Designing a Minibinder for a RelE/ParE Family Toxin

How does a small protein hold on to a surface where greasy side chains lie among many positive charges? Burying the hydrocarbon is favorable, but burying a charge without a partner is costly. That was the problem posed by a helical, arginine-rich face of a type II toxin-antitoxin system RelE/ParE family toxin from Myxococcota. All structures and binding effects here were computed, and none was measured.

The target sequence: MIVRFAPEARDAIREKRAWWENNRDKASSLFRDELREVVIKLRRAPREGQRYAVETGELVWRLLMPKTRTHVYYRIDAAGDVDVVTVWNAQGGTAPDFSP

The starting binder, 94 residues long: MSLAEIFEEIIRILRAQGEAGAELAEQFEEAYRAAKESPDPAKGYKAFKDALEDSIYPYDANLSFPIETLERVFELLSQAFELIKDKIEEEAAN

Predicted structure:
């Protein structure tokens, strides 16, 4: 079983990591360290994340990165592999647009 | 362990992970060499750290490393980043 990152997810991760490094001097590594923990959780037990039902009825999953307050949204494919769709700020009450 | 010793262990582990691991190891070795040859040590180590971060976390999660191996590499990288951070701060303070 592997964890894949969609191009959008890779761009979002790179942007957030850079933000933490440039704007949180005393915690510059925090996003990197929490992402590592999420990758391990997804490799071990992806179905222990939170189920997140979008308006279309599709099943998407999410995990919280509590220190950096970021949700990781992902799908589990038929082979059991994980596809990370994006990362998203957990503060502010918004969610990614999953509409077609 | 010194930064050089930690980095050599990371490279050994990556090279053991097949072609994709060996390609990543070559990229890391090139970045380390460029950092050591930099005329500005603080900038060189910062660029090295950035190259490691850009290559290992989002992209290498797609590699089929055994989970214990991945955990070990992440642990070694965390140690390396702390030593790199300390060295950048030392150079900036002078």
């Amino acid at each position: 079983m592997i964890v894949r990152f969609a191009p959008e997810a890779r761009d979002a991760i790179r942007e957030k990591r850079a933000w933490w490094e440039n704007n949180r001097d005393k915690a510059s590594s925090l996003f990197r360290d929490e992402l590592r923990e999420v990758v391990i959780k997804l490799r071990r037990a992806p179905r222990e994340g939170q189920r997140y039902a979008v308006e279309t009825g599709e099943l998407v999953w999410r995990l919280l990165m509590p220190k950096t307050r970021t949700h990781v949204y992902y799908r589990i494919d038929a082979a059991g592999d994980v596809d990370v769709v994006t990362v998203w700020n957990a503060q502010g009450g918004t969610a990614p647009d999953f509409s077609p | 362990m010194s930064l050089a010793e930690i980095f050599e262990e990371i490279i050994r582990i990556l090279r053991a992970q097949g072609e994709a691991g060996a390609e990543l190891a070559e990229q890391f070795e090139e970045a380390y060499r460029a950092a050591k040859e930099s005329p500005d040590p603080a900038k060189g180590y910062k660029a090295f750290k950035d190259a490691l971060e850009d290559s290992i976390y989002p992209y290498d999660a797609n590699l089929s490393f055994p989970i214990e191996t991945l955990e070990r590499v992440f642990e070694l990288l965390s140690q390396a980043f702390e030593l790199i951070k300390d060295k950048i701060e030392e150079e900036a303070a002078n």

Every mutation was in the binder, and each step was made on the running best and compared with it. Below, residues numbered up to 44 belong to the target, and higher numbers to the binder.

The first step changed lysine 49 to arginine and phenylalanine 65 to methionine. Lys49 had formed a salt bridge with target Glu21, and the backbone of Phe65 a hydrogen bond to Arg43. Predicted affinity increased, and this became the running best. Both interactions survived while some others, including Tyr59's hydrogen bond to Arg14, disappeared, so the contacts did not explain the gain.

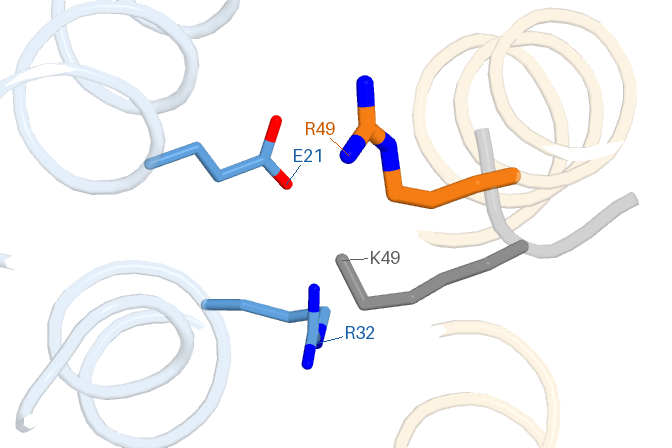
Lysine 49 to arginine near Glu21 and Arg32, with the old side chain gray, the new one orange and target residues blue. Only one of the repeated predictions is pictured each time, with dashes for its possible hydrogen bonds; some don't hold up in repeat predictions, and the text doesn't count them.

Next came aspartate 54 to glutamine and serine 78 to tryptophan. Asp54 had paired with target Arg14 and Arg17, while Ser78 grazed Arg36. Predicted affinity decreased sharply, and no reliable binding arrangement emerged. Either the lost charge or the added bulk could have been responsible.

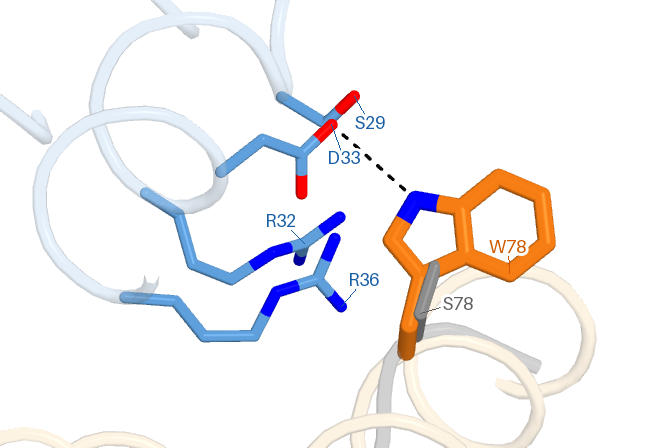
Serine 78 to tryptophan near target Ser29, Arg32, Asp33 and Arg36.

Step three changed arginine 49 to asparagine, replacing Glu21's partner, and lysine 85 to glutamate, where the lysine had brushed Asp25 and Ser28. Predicted affinity held about level, so neither was kept. The new residues made no lasting contact, but binder Lys46 took up the salt bridge to Glu21, perhaps compensating.

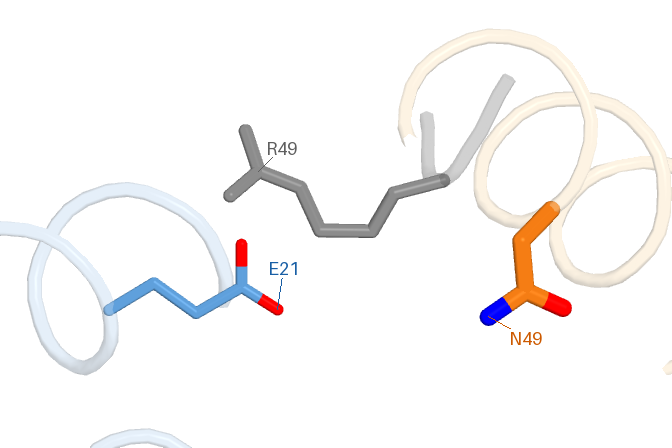
Arginine 49 to asparagine near target Glu21.

Step four combined aspartate 54 to glutamine, aspartate 60 to valine and alanine 61 to tyrosine. Asp54 had held Arg14 and Arg17, and the other two had skimmed the target's first strand. A large decrease in predicted affinity followed, with no dependable pose. Both variants with Gln54 had now fared badly, implicating the lost charge without isolating it.

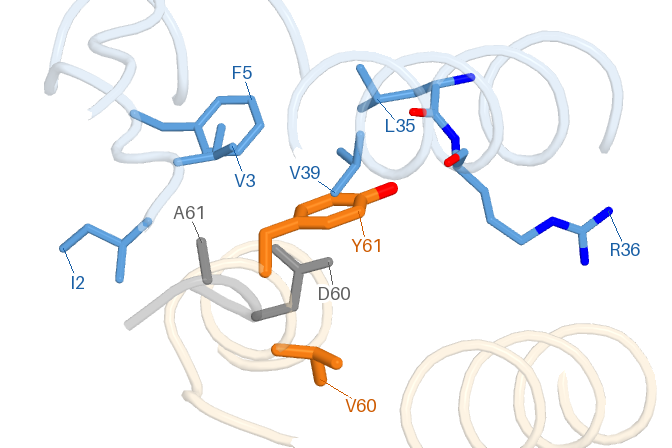
Alanine 61 to tyrosine and aspartate 60 to valine, laid onto the earlier pose near target Ile2, Val3, Phe5 and Val39.

Then came alanine 61 to valine and methionine 65 to phenylalanine. Ala61 had lightly touched Ile2 and Val3, and Met65 had bonded to Arg43 through its backbone. Predicted affinity decreased. Val61 found no steady partner and Phe65 kept the bond, leaving the cause unclear.

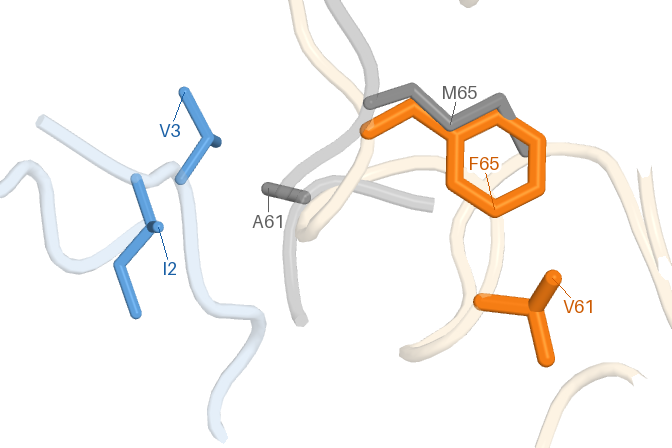
Methionine 65 to phenylalanine and alanine 61 to valine, with target Ile2 and Val3.

Step six changed isoleucine 67 to leucine and glutamate 71 to aspartate in the binder's fifth helix. Both originals had rested on target Ile40, with Ile67 also against Arg43 and Arg44, and Glu71 paired with Arg44. The pair decreased predicted affinity. Leu67 left Ile40 and the shorter Asp71 lost its contacts, so reduced cover over Ile40 may have mattered.

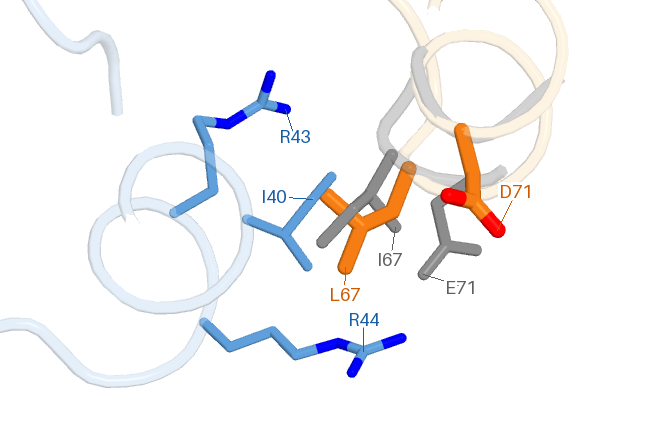
Isoleucine 67 to leucine and glutamate 71 to aspartate near target Ile40, Arg43 and Arg44.

Glutamate 82 to aspartate altered a residue that had only brushed target Ser29. Predicted affinity was essentially unchanged, and the running best stood. Asp82 made no steady contact, suggesting there had been little to lose.

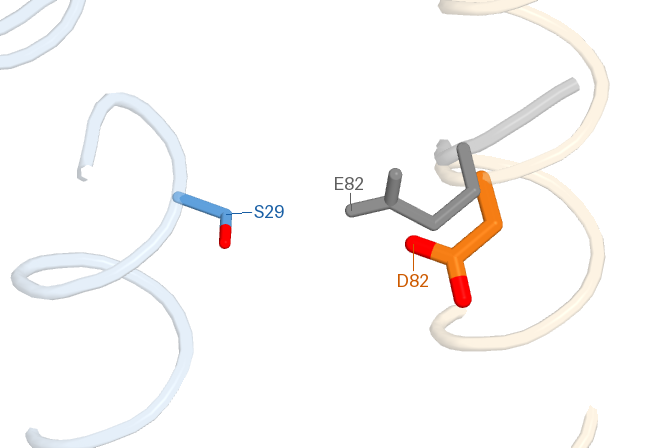
Glutamate 82 to aspartate near target Ser29.

Step eight changed tyrosine 57 to isoleucine and proline 58 to serine in the third helix. Tyr57 had lain against target Arg36, and Pro58 against Arg10. Predicted affinity increased, and both were carried forward. Ser58 had no steady partner, but Ile57 settled against Phe5, Arg10, Ile13 and Leu35. A branched hydrocarbon plausibly suited this largely greasy patch, though removing proline may also have helped.

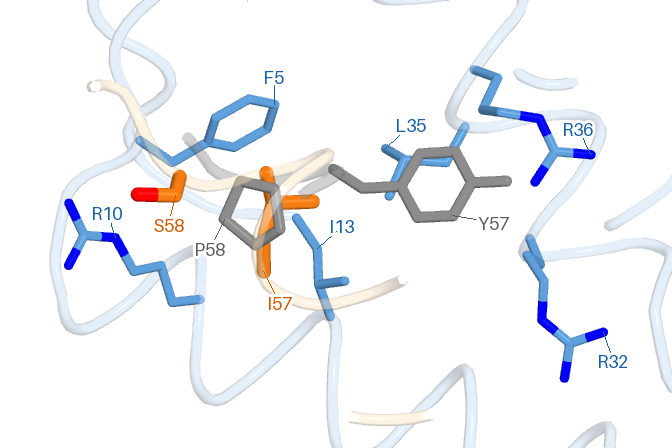
Tyrosine 57 to isoleucine and proline 58 to serine near target Phe5, Arg10, Ile13 and Leu35.

Aspartate 54 to glutamate and glutamate 71 to serine followed. Asp54 had paired with Arg14 and Arg17, while Glu71 had engaged Ile40 and Arg44. Predicted affinity barely moved, and neither was retained. Glu54 preserved both salt bridges, whereas Ser71 only grazed its neighbors, so the bridge to Arg44 appeared dispensable here.

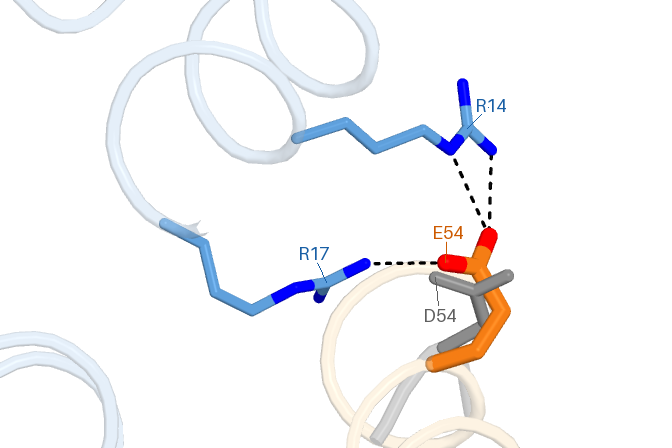
Aspartate 54 to glutamate near target Arg14 and Arg17.

Step ten made arginine 49 to histidine and glutamate 53 to leucine. Arg49 had paired with Glu21, and Glu53 had lain against Arg17 and Arg32, bridging to the latter. Predicted affinity decreased steeply. His49 scarcely reached the target, and Leu53 touched Arg32 without balancing its charge. Since Lys46 again took over Glu21, losing the acid at 53 seemed the likelier cause.

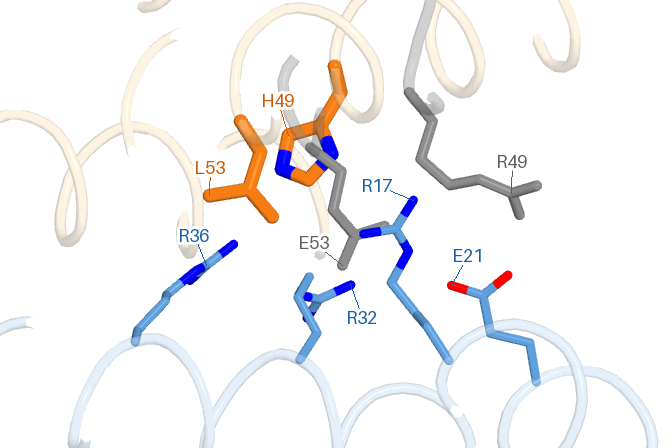
Glutamate 53 to leucine and arginine 49 to histidine near target Arg17, Glu21, Arg32 and Arg36.

Next were isoleucine 67 to phenylalanine and lysine 85 to tyrosine. Ile67 had nestled against Ile40, Arg43 and Arg44, while Lys85 skimmed Asp25 and Ser28. The decrease in predicted affinity was large, and the complex could not be modelled with confidence. A ring may have been too bulky at 67, although Tyr85 could have contributed.

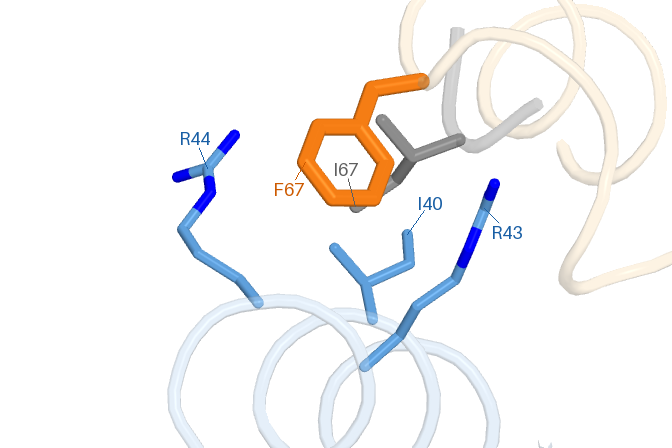
Isoleucine 67 to phenylalanine near target Ile40, Arg43 and Arg44.

Step twelve changed glutamate 53 to arginine, at Arg32's salt bridge partner, and isoleucine 67 to tyrosine, beside Ile40, Arg43 and Arg44. Predicted affinity again decreased greatly, without a trustworthy pose. Charge repulsion at 53 and crowding at 67 were both plausible.

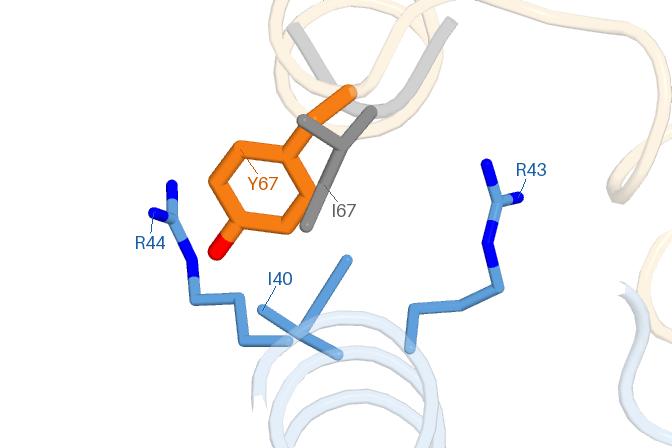
Isoleucine 67 to tyrosine, laid onto the earlier pose near target Ile40, Arg43 and Arg44.

Glutamate 82 to lysine and lysine 85 to arginine involved residues with only glancing contacts around Asp25, Ser28 and Ser29. Predicted affinity stayed about the same, and both were dropped. Lys82 had no steady partner and Arg85 just reached Ser29, so both were probably too peripheral to matter.

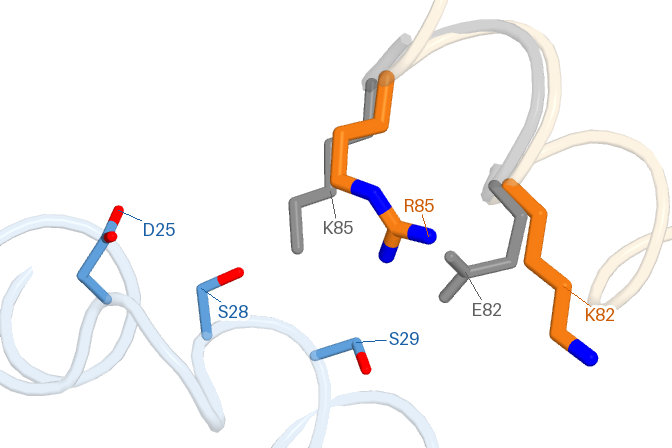
Lysine 85 to arginine and glutamate 82 to lysine near target Asp25, Ser28 and Ser29.

Step fourteen combined leucine 63 to valine, serine 64 to asparagine and isoleucine 67 to leucine. Leu63 had rested on Ile2 and Val3, Ser64 had lacked a partner, and Ile67 had met Ile40, Arg43 and Arg44. With predicted affinity increased, all three entered the running best. Val63 lost steady contact, Asn64 brushed Ile2, and binder Ser58 gained a hydrogen bond to Arg14. Unlike in step six, Leu67 stayed on Ile40, suggesting its fit depended on its neighbors, but no single mutation could be credited.

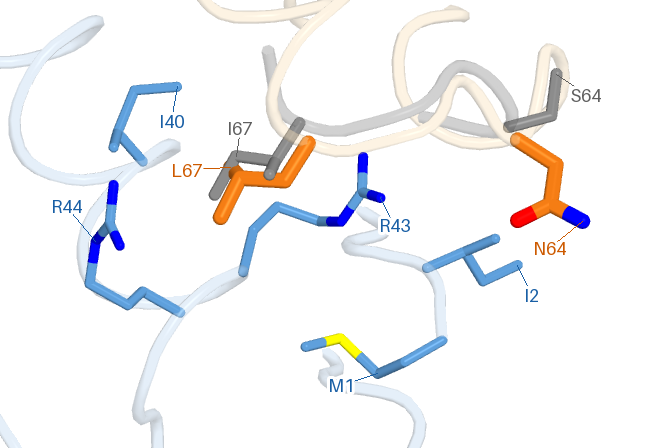
Isoleucine 67 to leucine and serine 64 to asparagine near target Ile2, Ile40, Arg43 and Arg44.

Then came isoleucine 57 to tyrosine and methionine 65 to phenylalanine. Ile57 now sat on Phe5 and Leu35, and Met65's backbone still held Arg43. Restoring the original residues decreased predicted affinity. Those contacts persisted, but Ser58 lost its bond to Arg14. The result fitted a preference for nonaromatic side chains at one or both positions.

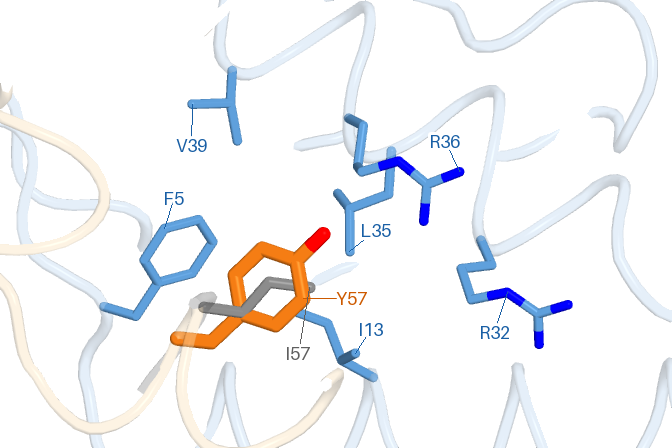
Isoleucine 57 to tyrosine near target Phe5, Ile13 and Leu35.

Phenylalanine 74 to methionine, made alone, replaced a ring lying across target Arg36, Val39 and Ile40. Predicted affinity decreased. Met74 touched the same residues, but binder Leu67 and Leu70 came away from Ile40. The rigid ring probably supported the surrounding packing better than a flexible chain.

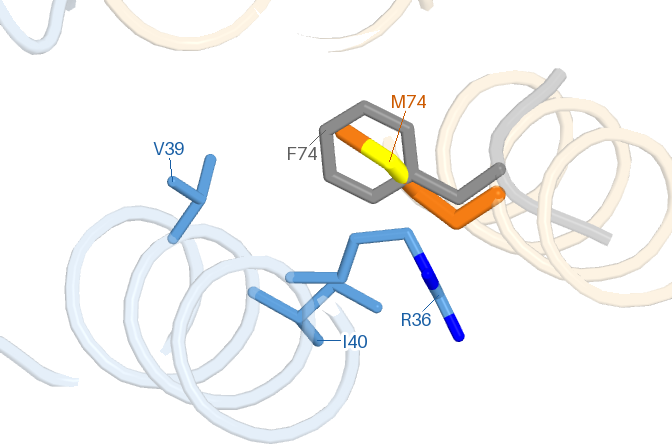
Phenylalanine 74 to methionine near target Arg36, Val39 and Ile40.

Step seventeen changed aspartate 54 to glutamate and lysine 85 to aspartate. Asp54 had bridged to Arg14 and Arg17, while Lys85 had no steady contact. An increase in predicted affinity made this the running best. Glu54 kept both bridges, and Asp85 formed one with Arg32. That new pairing was a likely contributor, although glutamate at 85 had found no partner in step three.

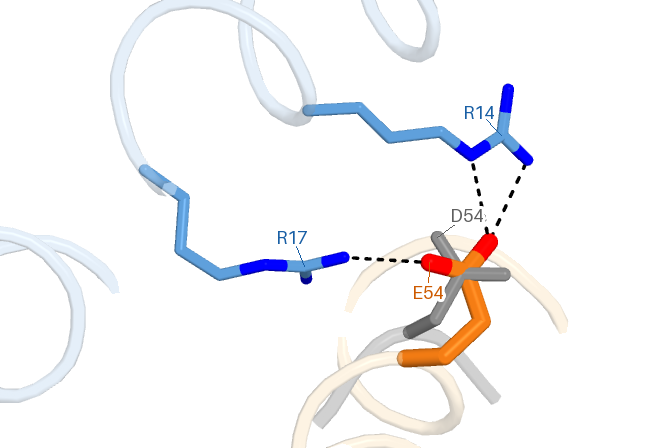
Aspartate 54 to glutamate beside target Arg14 and Arg17.

Asparagine 62 to leucine altered a fourth-helix residue that by now lacked any steady target contact. Predicted affinity increased, and the mutation was kept. Leu62 had no partner either, but binder Val63 now met Val39, and the backbones of Val63 and Ile57 bonded to Arg43 and Arg10, respectively. The effect seemed indirect, perhaps because leucine, which favors helices, reseated this segment.

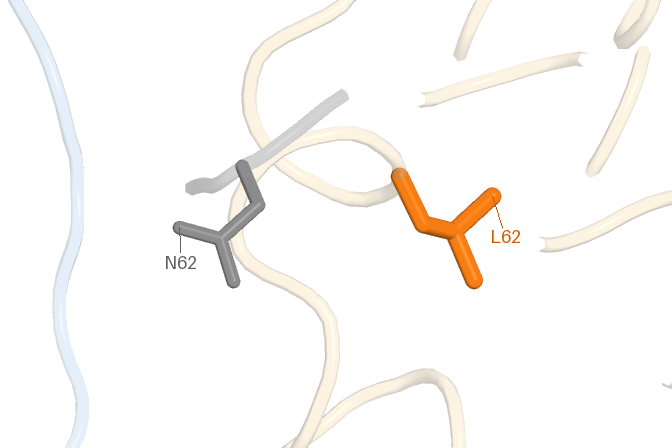
Asparagine 62 to leucine, with the old binder laid onto the new pose and no target residue close enough to draw.

Serine 78 to alanine removed a hydroxyl from a residue grazing target Arg36. Predicted affinity showed no real change, so serine stayed. Ala78 made the same faint contact, suggesting the hydroxyl added little.

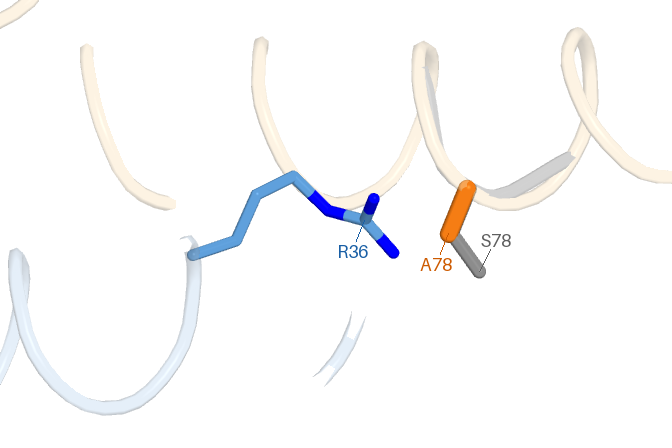
Serine 78 to alanine near target Arg36.

The best design overall came from step eighteen, with a confidently modelled interface and a large increase in predicted affinity over the start. It carried Arg49, Glu54, Ile57, Ser58, Leu62, Val63, Asn64, Met65, Leu67 and Asp85.

Its sequence: MSLAEIFEEIIRILRAQGEAGAELAEQFEEAYRAAKESPDPAKGYKAFRDALEESIISYDALVNMPLETLERVFELLSQAFELIDDKIEEEAAN

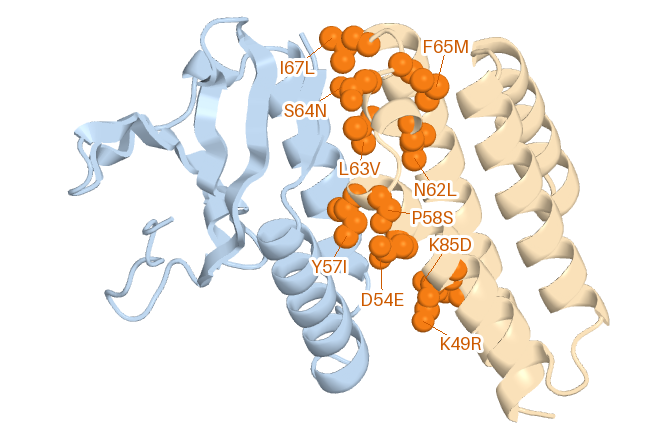
The final complex, with the target pale blue, the binder pale orange and side chains differing from the start as orange spheres.

What did this target want? The predictions favored a hydrophobic center: binder Ile57 against target Phe5 and Ile13, the Phe74 ring across Arg36, Val39 and Ile40, and aliphatic side chains at 63, 67 and 70. Around it they favored acids at 53, 54 and 85 facing Arg14, Arg17 and Arg32, with a basic residue at 46 or 49 for Glu21. The backbone at 63 and 65 held Arg43, and leucine at 62 appeared to help indirectly, while position 82 tolerated either charge.

The predictions argued against trading the ring at 74 for methionine. Less certainly, because these mutations came with others, they argued against removing the negative charge at 53 or 54, or placing aromatic rings at 57, 61, 65, 67 or 78.